Researcher: A glutamine in a loop between two helical stretches marks this site on an antibiotic biosynthesis monooxygenase from Deinococcus.

The target sequence is MILSHGTLTFPAAPLDTARSMMRDLAAQTRTEPGCLLYQVSENLETPGGFIISEQWESMDAMQVHLNQPEVGELVEKVKGMGVNDLSITAWSAGEATKIM

The starting antibody Fv is VH: EVQLQESGPSLVKPSQTLSLTCSVTGDSSFVFFWSWIRKFPGNKLEYMGYILNNGYTYYHPSLKSRISITRDTSKNQYYLQLNSVTTEDTATYYCASNWLSVWGAGTTVTVSS VL: DIVLTQSPATLSVTPGDSVSLSCRASQSVSRYLHWYQQKSHESPRLLIKYASERVSGIPSRFSGSGSGTDFTLSINSVETEDFGMYFCQQARSLPLTFGGGTKLEIK

This is the structural model for those sequences.
Amino acid sequence: MILSHGTLTFPAAPLDTARSMMRDLAAQTRTEPGCLLYQVSENLETPGGFIISEQWESMDAMQVHLNQPEVGELVEKVKGMGVNDLSITAWSAGEATKIM
Amino acid sequence: EVQLQESGPSLVKPSQTLSLTCSVTGDSSFVFFWSWIRKFPGNKLEYMGYILNNGYTYYHPSLKSRISITRDTSKNQYYLQLNSVTTEDTATYYCASNWLSVWGAGTTVTVSS
Amino acid sequence: DIVLTQSPATLSVTPGDSVSLSCRASQSVSRYLHWYQQKSHESPRLLIKYASERVSGIPSRFSGSGSGTDFTLSINSVETEDFGMYFCQQARSLPLTFGGGTKLEIK
Repeated sequence: MILSHGTLTFPAAPLDTARSMMRDLAAQTRTEPGCLLYQVSENLETPGGFIISEQWESMDAMQVHLNQPEVGELVEKVKGMGVNDLSITAWSAGEATKIM
Repeated sequence: EVQLQESGPSLVKPSQTLSLTCSVTGDSSFVFFWSWIRKFPGNKLEYMGYILNNGYTYYHPSLKSRISITRDTSKNQYYLQLNSVTTEDTATYYCASNWLSVWGAGTTVTVSS
Repeated sequence: DIVLTQSPATLSVTPGDSVSLSCRASQSVSRYLHWYQQKSHESPRLLIKYASERVSGIPSRFSGSGSGTDFTLSINSVETEDFGMYFCQQARSLPLTFGGGTKLEIK
């Protein structure tokens, strides 16, 4: 199982376009093969900051996602909106343990 | 905008190693992975594999034993190495960025004695 | 590997004609089927994503339909700049695969 953590910051307010676009991305991505979780959140400590939490069955499933043209189009769009800090890191996860 | 240019030999002998370079110019700050695709005589396209910015690679299973994709971030270059070539590896080779959105012009490689 | 079979291999038409290009997958790719155009001396260009969604800037005379295993690219009233190769590509599973292409040529 693959866990992923992504961050990006939209420097301009208002954020309505960014929210709508990120909501649509998350809804679409959840329908993709091998997607176990795709959540987008706003960073309470960073105005315009967004956090992307992802779970994929395998690196192959995540790689198929990264090869979708909608992802490429989103990346170009966020660049056009002034985002210059897009960062995504993934880890191969071991066995999950429920703590609470 | 990013631009891609393939370079390397146009003729390689059977059993030798094919080595190609993809040189990148322009703004690549949002390019996260780099692909190699080839077009055979008869227009069949094959997705060969890719490399991520962190060095993680994916290879087509039929090529896995003889393909290597590498990068040199200081030179902004990406490399394809295909070992033990045969005449069936004759093709036009393309590098492409991201989601196959930007492609190089292609370089034709002939494998012949 | 998911095999994509495109037909016909060649379409010869006169500008103004309407045409349909077929792509059939060896197993379901759901909606994860994309269409590319490659004109002479150019790199491939994405036309239609997700079977039916036109990419921004693509003329409305291009449309796509289908899901699962059977897909169609339609061009209403072909223009002279439309001649070239058309490829379908599946992004349902690795390895990513392309169809064999359809050549659209002037009659």

How does that glutamine meet the binder?

Modeller: It is Gln68, and it faces the light chain. All structures here are predictions, and every outcome is computed from them, not measured. H: and L: mark the heavy and light chains, target residues have no prefix, and numbering is sequential along each chain. Each trial mutates the reference, the best design so far.

Researcher: What does H:Phe33 to Gln do in CDR-H1?

Modeller: It ranks higher and becomes the reference. The ring rested against Leu66 and Asn67, whereas glutamine hydrogen-bonds to Asn67. Neighbouring H:Phe32 trades Val75 and Leu86 for Leu66, so the gain may involve both local polarity and repacking.

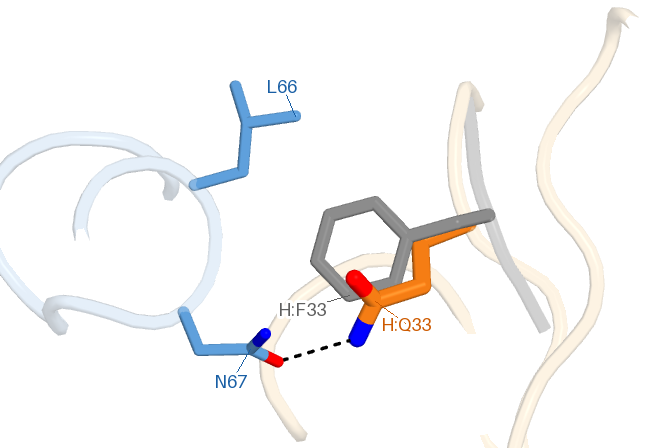
H:Phe33 to Gln beside Leu66 and Asn67, with the old side chain gray, the new one orange and target residues blue. The close-ups each come from a single predicted structure, whose polar contacts are dashed; a bond that most other predictions lack is treated as absent in the text.

Researcher: And L:Tyr32 to Asp, in CDR-L1?

Modeller: That ranks far lower. Tyrosine covers Glu32, Pro33 and Gln68, but with aspartate the complex cannot be modelled reliably. Losing the ring and putting negative charge near Glu32 are both plausible causes.

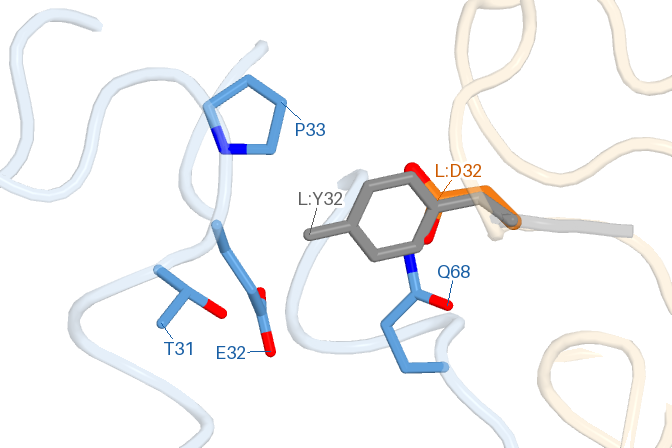
L:Tyr32 to Asp, overlaid on the earlier design's pose, near Glu32, Pro33 and Gln68.

Researcher: What about L:Val55 to Asn in CDR-L2?

Modeller: The ranking hardly moves, so the reference stays. Valine has no consistent target partner, and asparagine only grazes Glu73. L:His34 loses its hydrogen bond to Gln68 without evident cost.

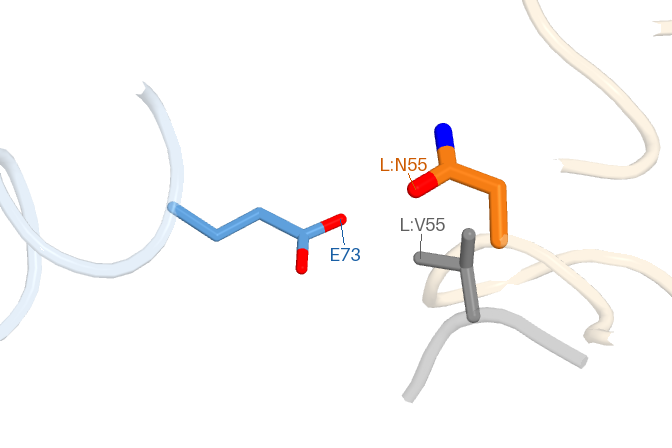
L:Val55 to Asn near Glu73.

Researcher: How does H:Phe32 to Tyr fare in CDR-H1?

Modeller: It ranks higher and is carried forward. The ring keeps Leu66 and adds Val75, while the side chain can now hydrogen-bond to the Leu66 backbone. Tyrosine probably suits a greasy helix surface with backbone atoms within reach. The bond from L:His34 to Gln68 drops out.

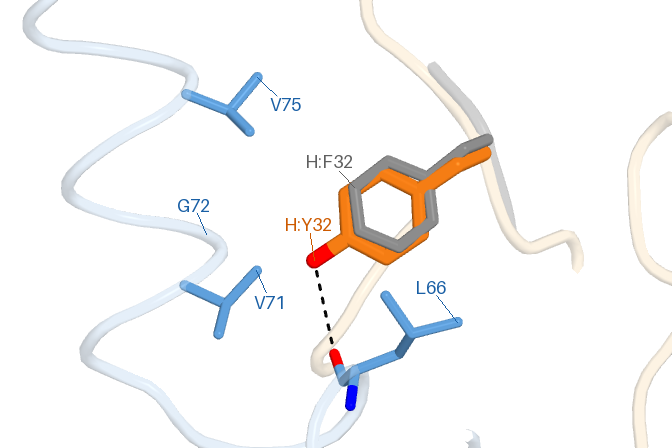
H:Phe32 to Tyr among Leu66, Val71, Gly72 and Val75.

Researcher: What happens with H:Trp99 to Pro in CDR-H3?

Modeller: Proline ranks higher, giving a new reference. Tryptophan spanned Asn67, Gln68, Pro69 and Gly72, while proline meets only Asn67. L:His34 regains its bond to Gln68, but other light-chain contacts disappear. The contacts don't explain the gain, though a stiffer or less crowded loop might.

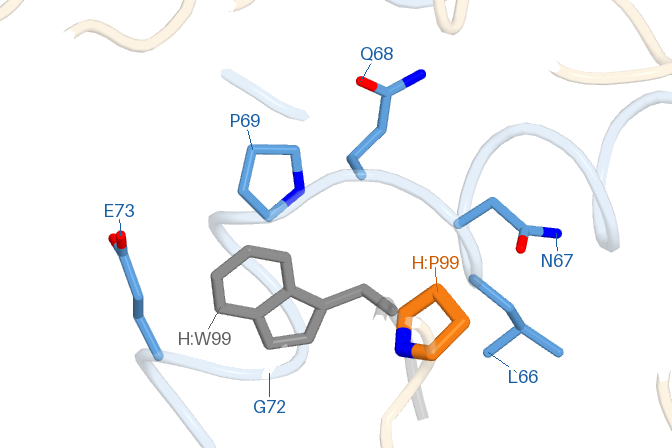
H:Trp99 to Pro beside Asn67, Gln68, Pro69 and Gly72.

Researcher: And L:Leu94 to Ile in CDR-L3?

Modeller: It ties with the reference, which keeps leucine. Both isomers lie against Gln63 and Val64, suggesting that branching matters little here.

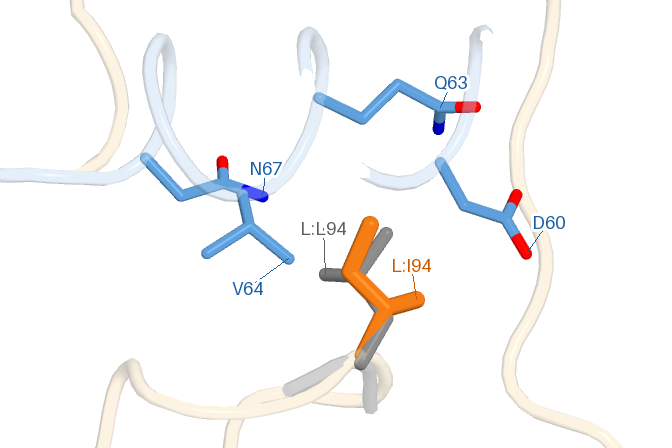
L:Leu94 to Ile beside Gln63 and Val64.

Researcher: What about H:Phe30 to Trp in CDR-H1?

Modeller: The rank is similar, and phenylalanine stays. It already covers Val75, Lys79, Val83, Asn84 and Leu86. Tryptophan adds Val78, but H:Tyr32 loses its bond to the Leu66 backbone. This largely hydrophobic patch seems to accept either ring.

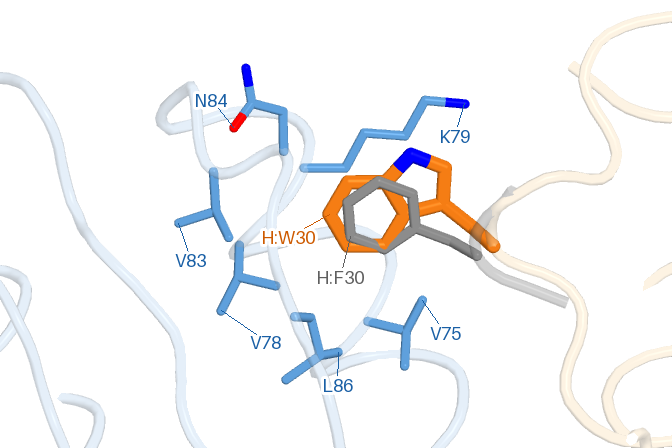
H:Phe30 to Trp among Val75, Val78, Lys79 and Leu86.

Researcher: Back in that loop, what does H:Gln33 to Leu do?

Modeller: It ranks level, so glutamine remains. Leucine exchanges the Asn67 hydrogen bond for nonpolar contact with Leu66. That bond is therefore dispensable, and the original phenylalanine may simply have been too bulky.

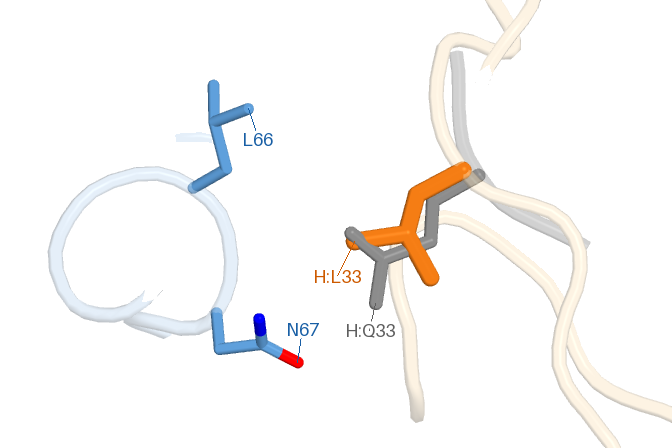
H:Gln33 to Leu beside Leu66 and Asn67.

Researcher: How about L:Tyr32 to Asn?

Modeller: Asparagine ranks far lower. It gives up Glu32 and Pro33 and only brushes Gln68, which also loses its bond to L:His34. Since a neutral residue fares badly too, the missing ring explains both substitutions better than charge does.

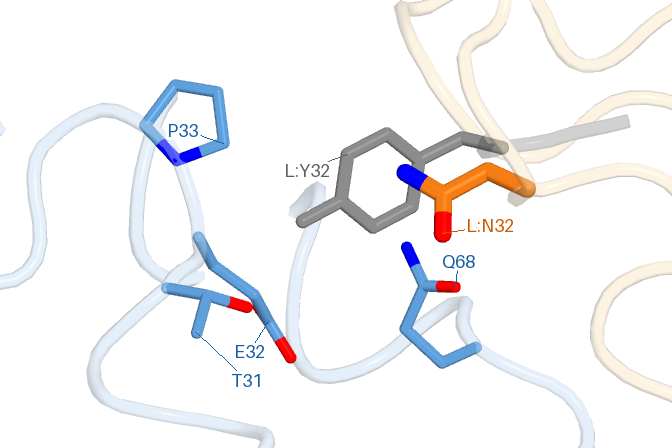
L:Tyr32 to Asn near Glu32, Pro33 and Gln68.

Researcher: And L:Tyr50 to Phe in CDR-L2?

Modeller: This one ranks lower. Tyrosine lies along Gln68, Pro69 and Glu70, and phenylalanine loses Pro69, while L:Leu94 slips off Val64. The hydroxyl may help seat the ring on this polar stretch.

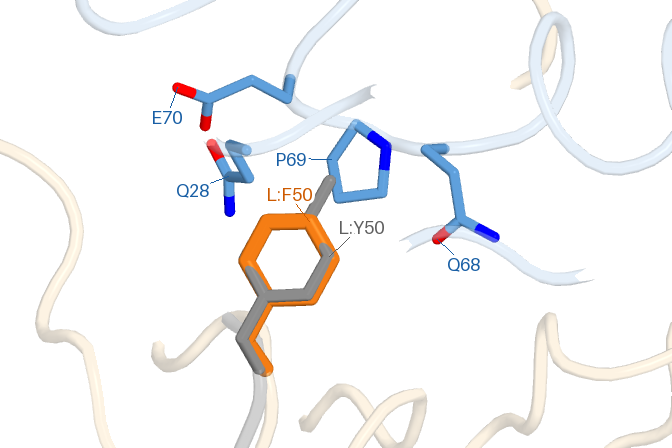
L:Tyr50 to Phe beside Gln68, Pro69 and Glu70.

Researcher: What about the heavy-chain counterpart, H:Tyr50 to Phe in CDR-H2?

Modeller: There is no real change in rank, and tyrosine stays. Its hydrogen bond to Gln63 gives way to ring contact with the same residue, apparently an even exchange.

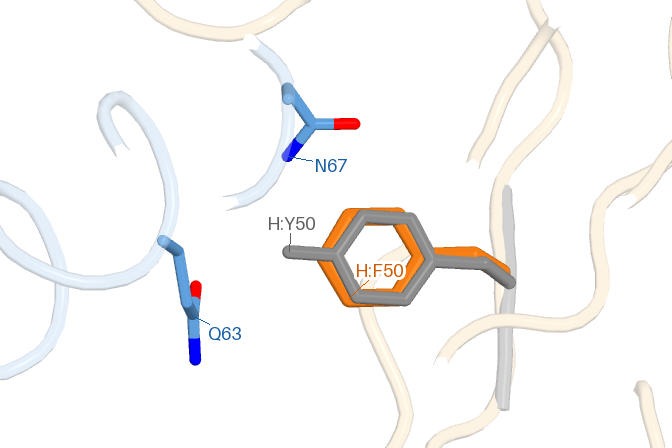
H:Tyr50 to Phe near Gln63 and Asn67.

Researcher: What does H:Asn98 to Asp do in CDR-H3?

Modeller: It ranks lower. Asparagine skims Gly72 and Val75, and aspartate skims only Gly72. Such faint contacts explain little, but a charge may be costly to shield from water beside this uncharged surface.

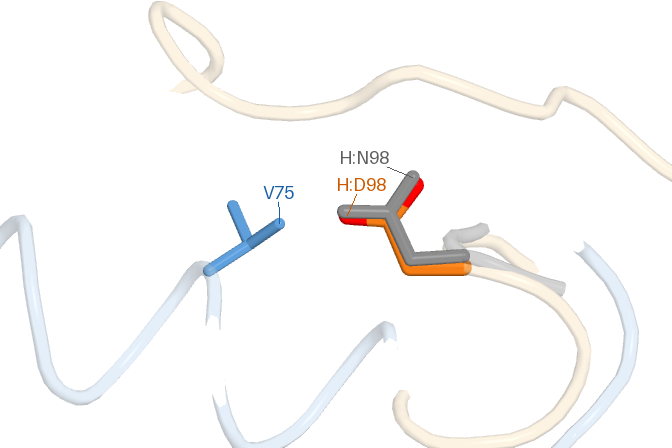
H:Asn98 to Asp near Val75.

Researcher: And L:Tyr50 to Ala?

Modeller: Alanine also ranks lower than the reference. It leaves Gln68 and Pro69 and scarcely reaches Glu70, while L:Glu53 ends up near the like-charged Glu70. Lost coverage and repulsion could both contribute.

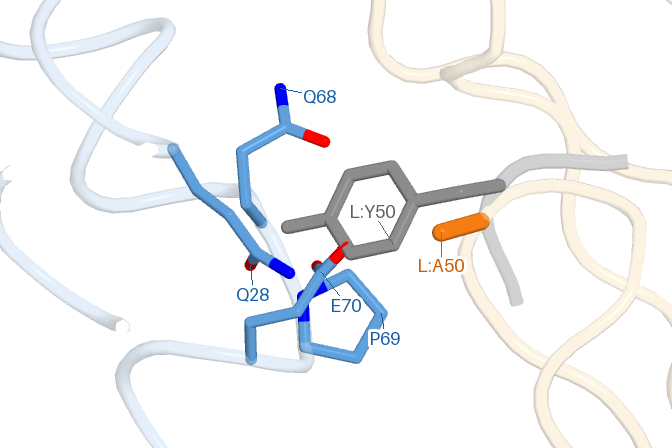
L:Tyr50 to Ala near Gln68, Pro69 and Glu70.

Researcher: How does H:Tyr50 to Asp fare?

Modeller: It holds about the same rank and is not adopted. The Gln63 hydrogen bond goes, leaving glancing contact with Gln63 and Asn67. Other contacts shift, with H:Leu52 reaching Leu66. Neither ring nor hydroxyl appears essential here.

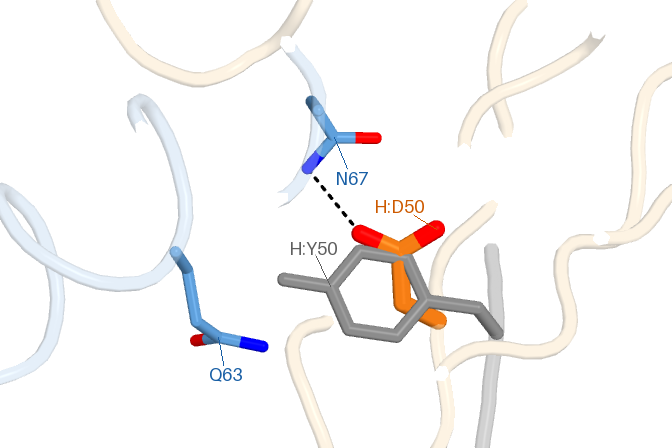
H:Tyr50 to Asp near Gln63 and Asn67.

Researcher: What about L:Tyr50 to Trp?

Modeller: The design ranks far lower. Tryptophan touches Gln28 and hydrogen-bonds to Glu70, but abandons Gln68 and Pro69. The bonds from L:His34 to Gln68 and H:Tyr47 to Asn67 also vanish. The larger ring probably disturbs the fit around the central loop.

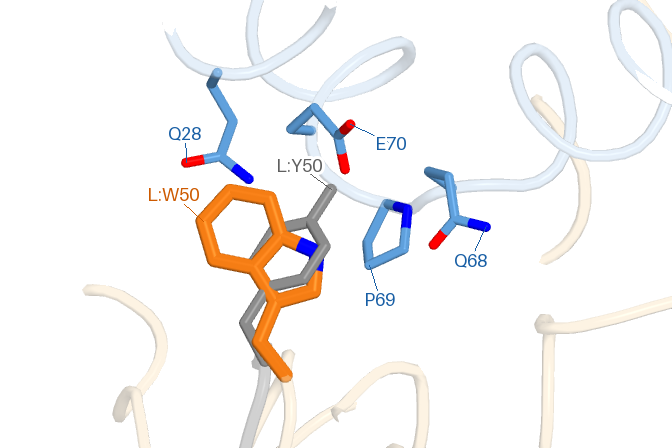
L:Tyr50 to Trp among Gln28, Gln68, Pro69 and Glu70.

Researcher: And L:Ala91 to Ser in CDR-L3?

Modeller: Serine ranks higher and joins the reference. It keeps alanine's backbone hydrogen bond to Gln68 and adds another through its hydroxyl. L:Tyr50 now bonds to Gln68 and the Glu70 backbone. This network seems to outweigh the lost bonds from L:His34 to Gln68 and H:Tyr32 to Leu66.

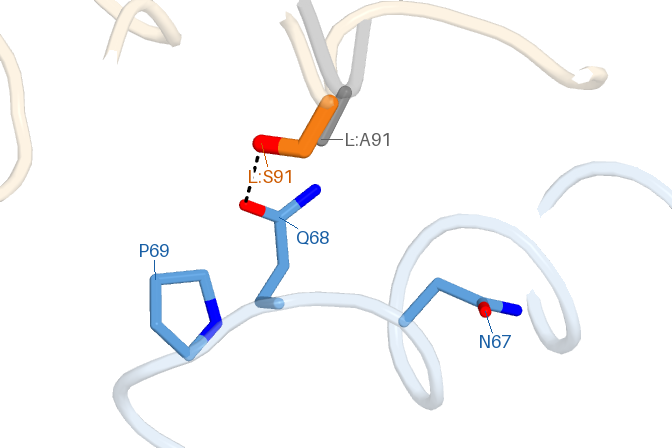
L:Ala91 to Ser beside Asn67, Gln68 and Pro69.

Researcher: What happens with H:Tyr32 to Thr?

Modeller: Threonine ranks far lower. In this reference, tyrosine covers Leu66, Val71, Gly72 and Val75 and hydrogen-bonds to the Gly72 backbone. Threonine holds none of these, so a hydroxyl seems of little use without the ring's reach.

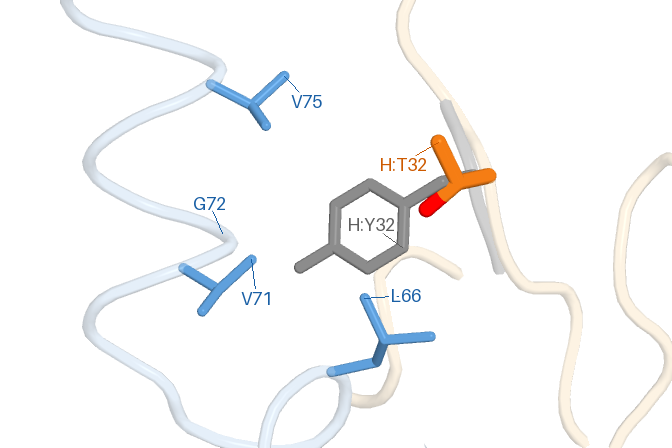
H:Tyr32 to Thr near Leu66, Val71, Gly72 and Val75.

Researcher: And H:Ser28 to Thr in CDR-H1?

Modeller: The ranking is essentially unchanged, and serine stays. Neither residue makes lasting contact with the target, so the extra methyl has no apparent partner.

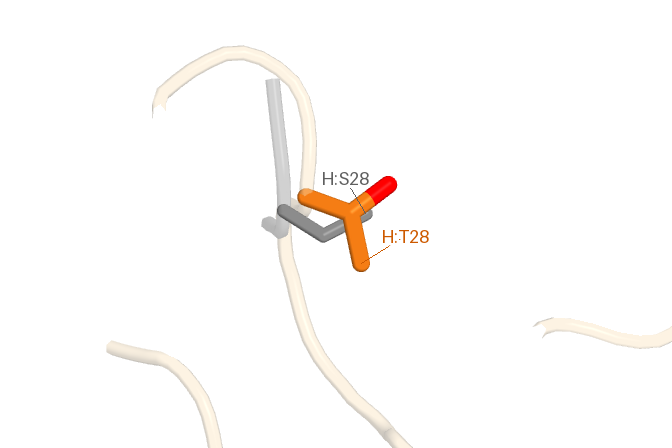
H:Ser28 to Thr, with no target residue close enough to draw.

Researcher: Which design is best overall?

Modeller: The one combining H:Phe32 to Tyr, H:Phe33 to Gln, H:Trp99 to Pro and L:Ala91 to Ser. It ranks far higher than the start, and its interface is predicted with confidence.

Its sequence is VH: EVQLQESGPSLVKPSQTLSLTCSVTGDSSFVYQWSWIRKFPGNKLEYMGYILNNGYTYYHPSLKSRISITRDTSKNQYYLQLNSVTTEDTATYYCASNPLSVWGAGTTVTVSS VL: DIVLTQSPATLSVTPGDSVSLSCRASQSVSRYLHWYQQKSHESPRLLIKYASERVSGIPSRFSGSGSGTDFTLSINSVETEDFGMYFCQQSRSLPLTFGGGTKLEIK

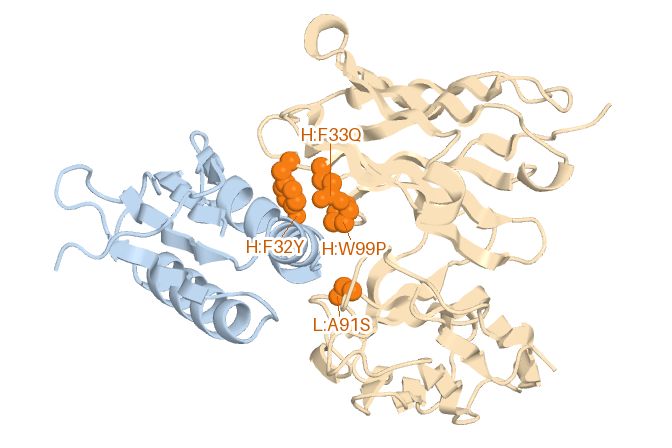
The final complex, with the target pale blue, the binder pale orange and side chains that differ from the start as orange spheres.

Researcher: What does this target want from a binder?

Modeller: The predictions favor tyrosines at three positions: L:32 over Glu32, Pro33 and Gln68, L:50 along Gln68 to Glu70, and H:32 against the surface from Leu66 to Val75. They also favor a small hydrogen-bonding residue at L:91 for Gln68, glutamine or leucine at H:33, and proline over tryptophan at H:99.

Around this core, either tested ring at H:30 covers the Val75 and Leu86 patch. Salt bridges join H:Asp27 to Lys79 and L:Lys49 to Glu73, though their value is untested. H:28, H:50, L:55 and L:94 tolerate the mutations tried.

The predictions argue against short polar residues at L:32 or H:32, aspartate at H:98, and phenylalanine, alanine or especially tryptophan at L:50.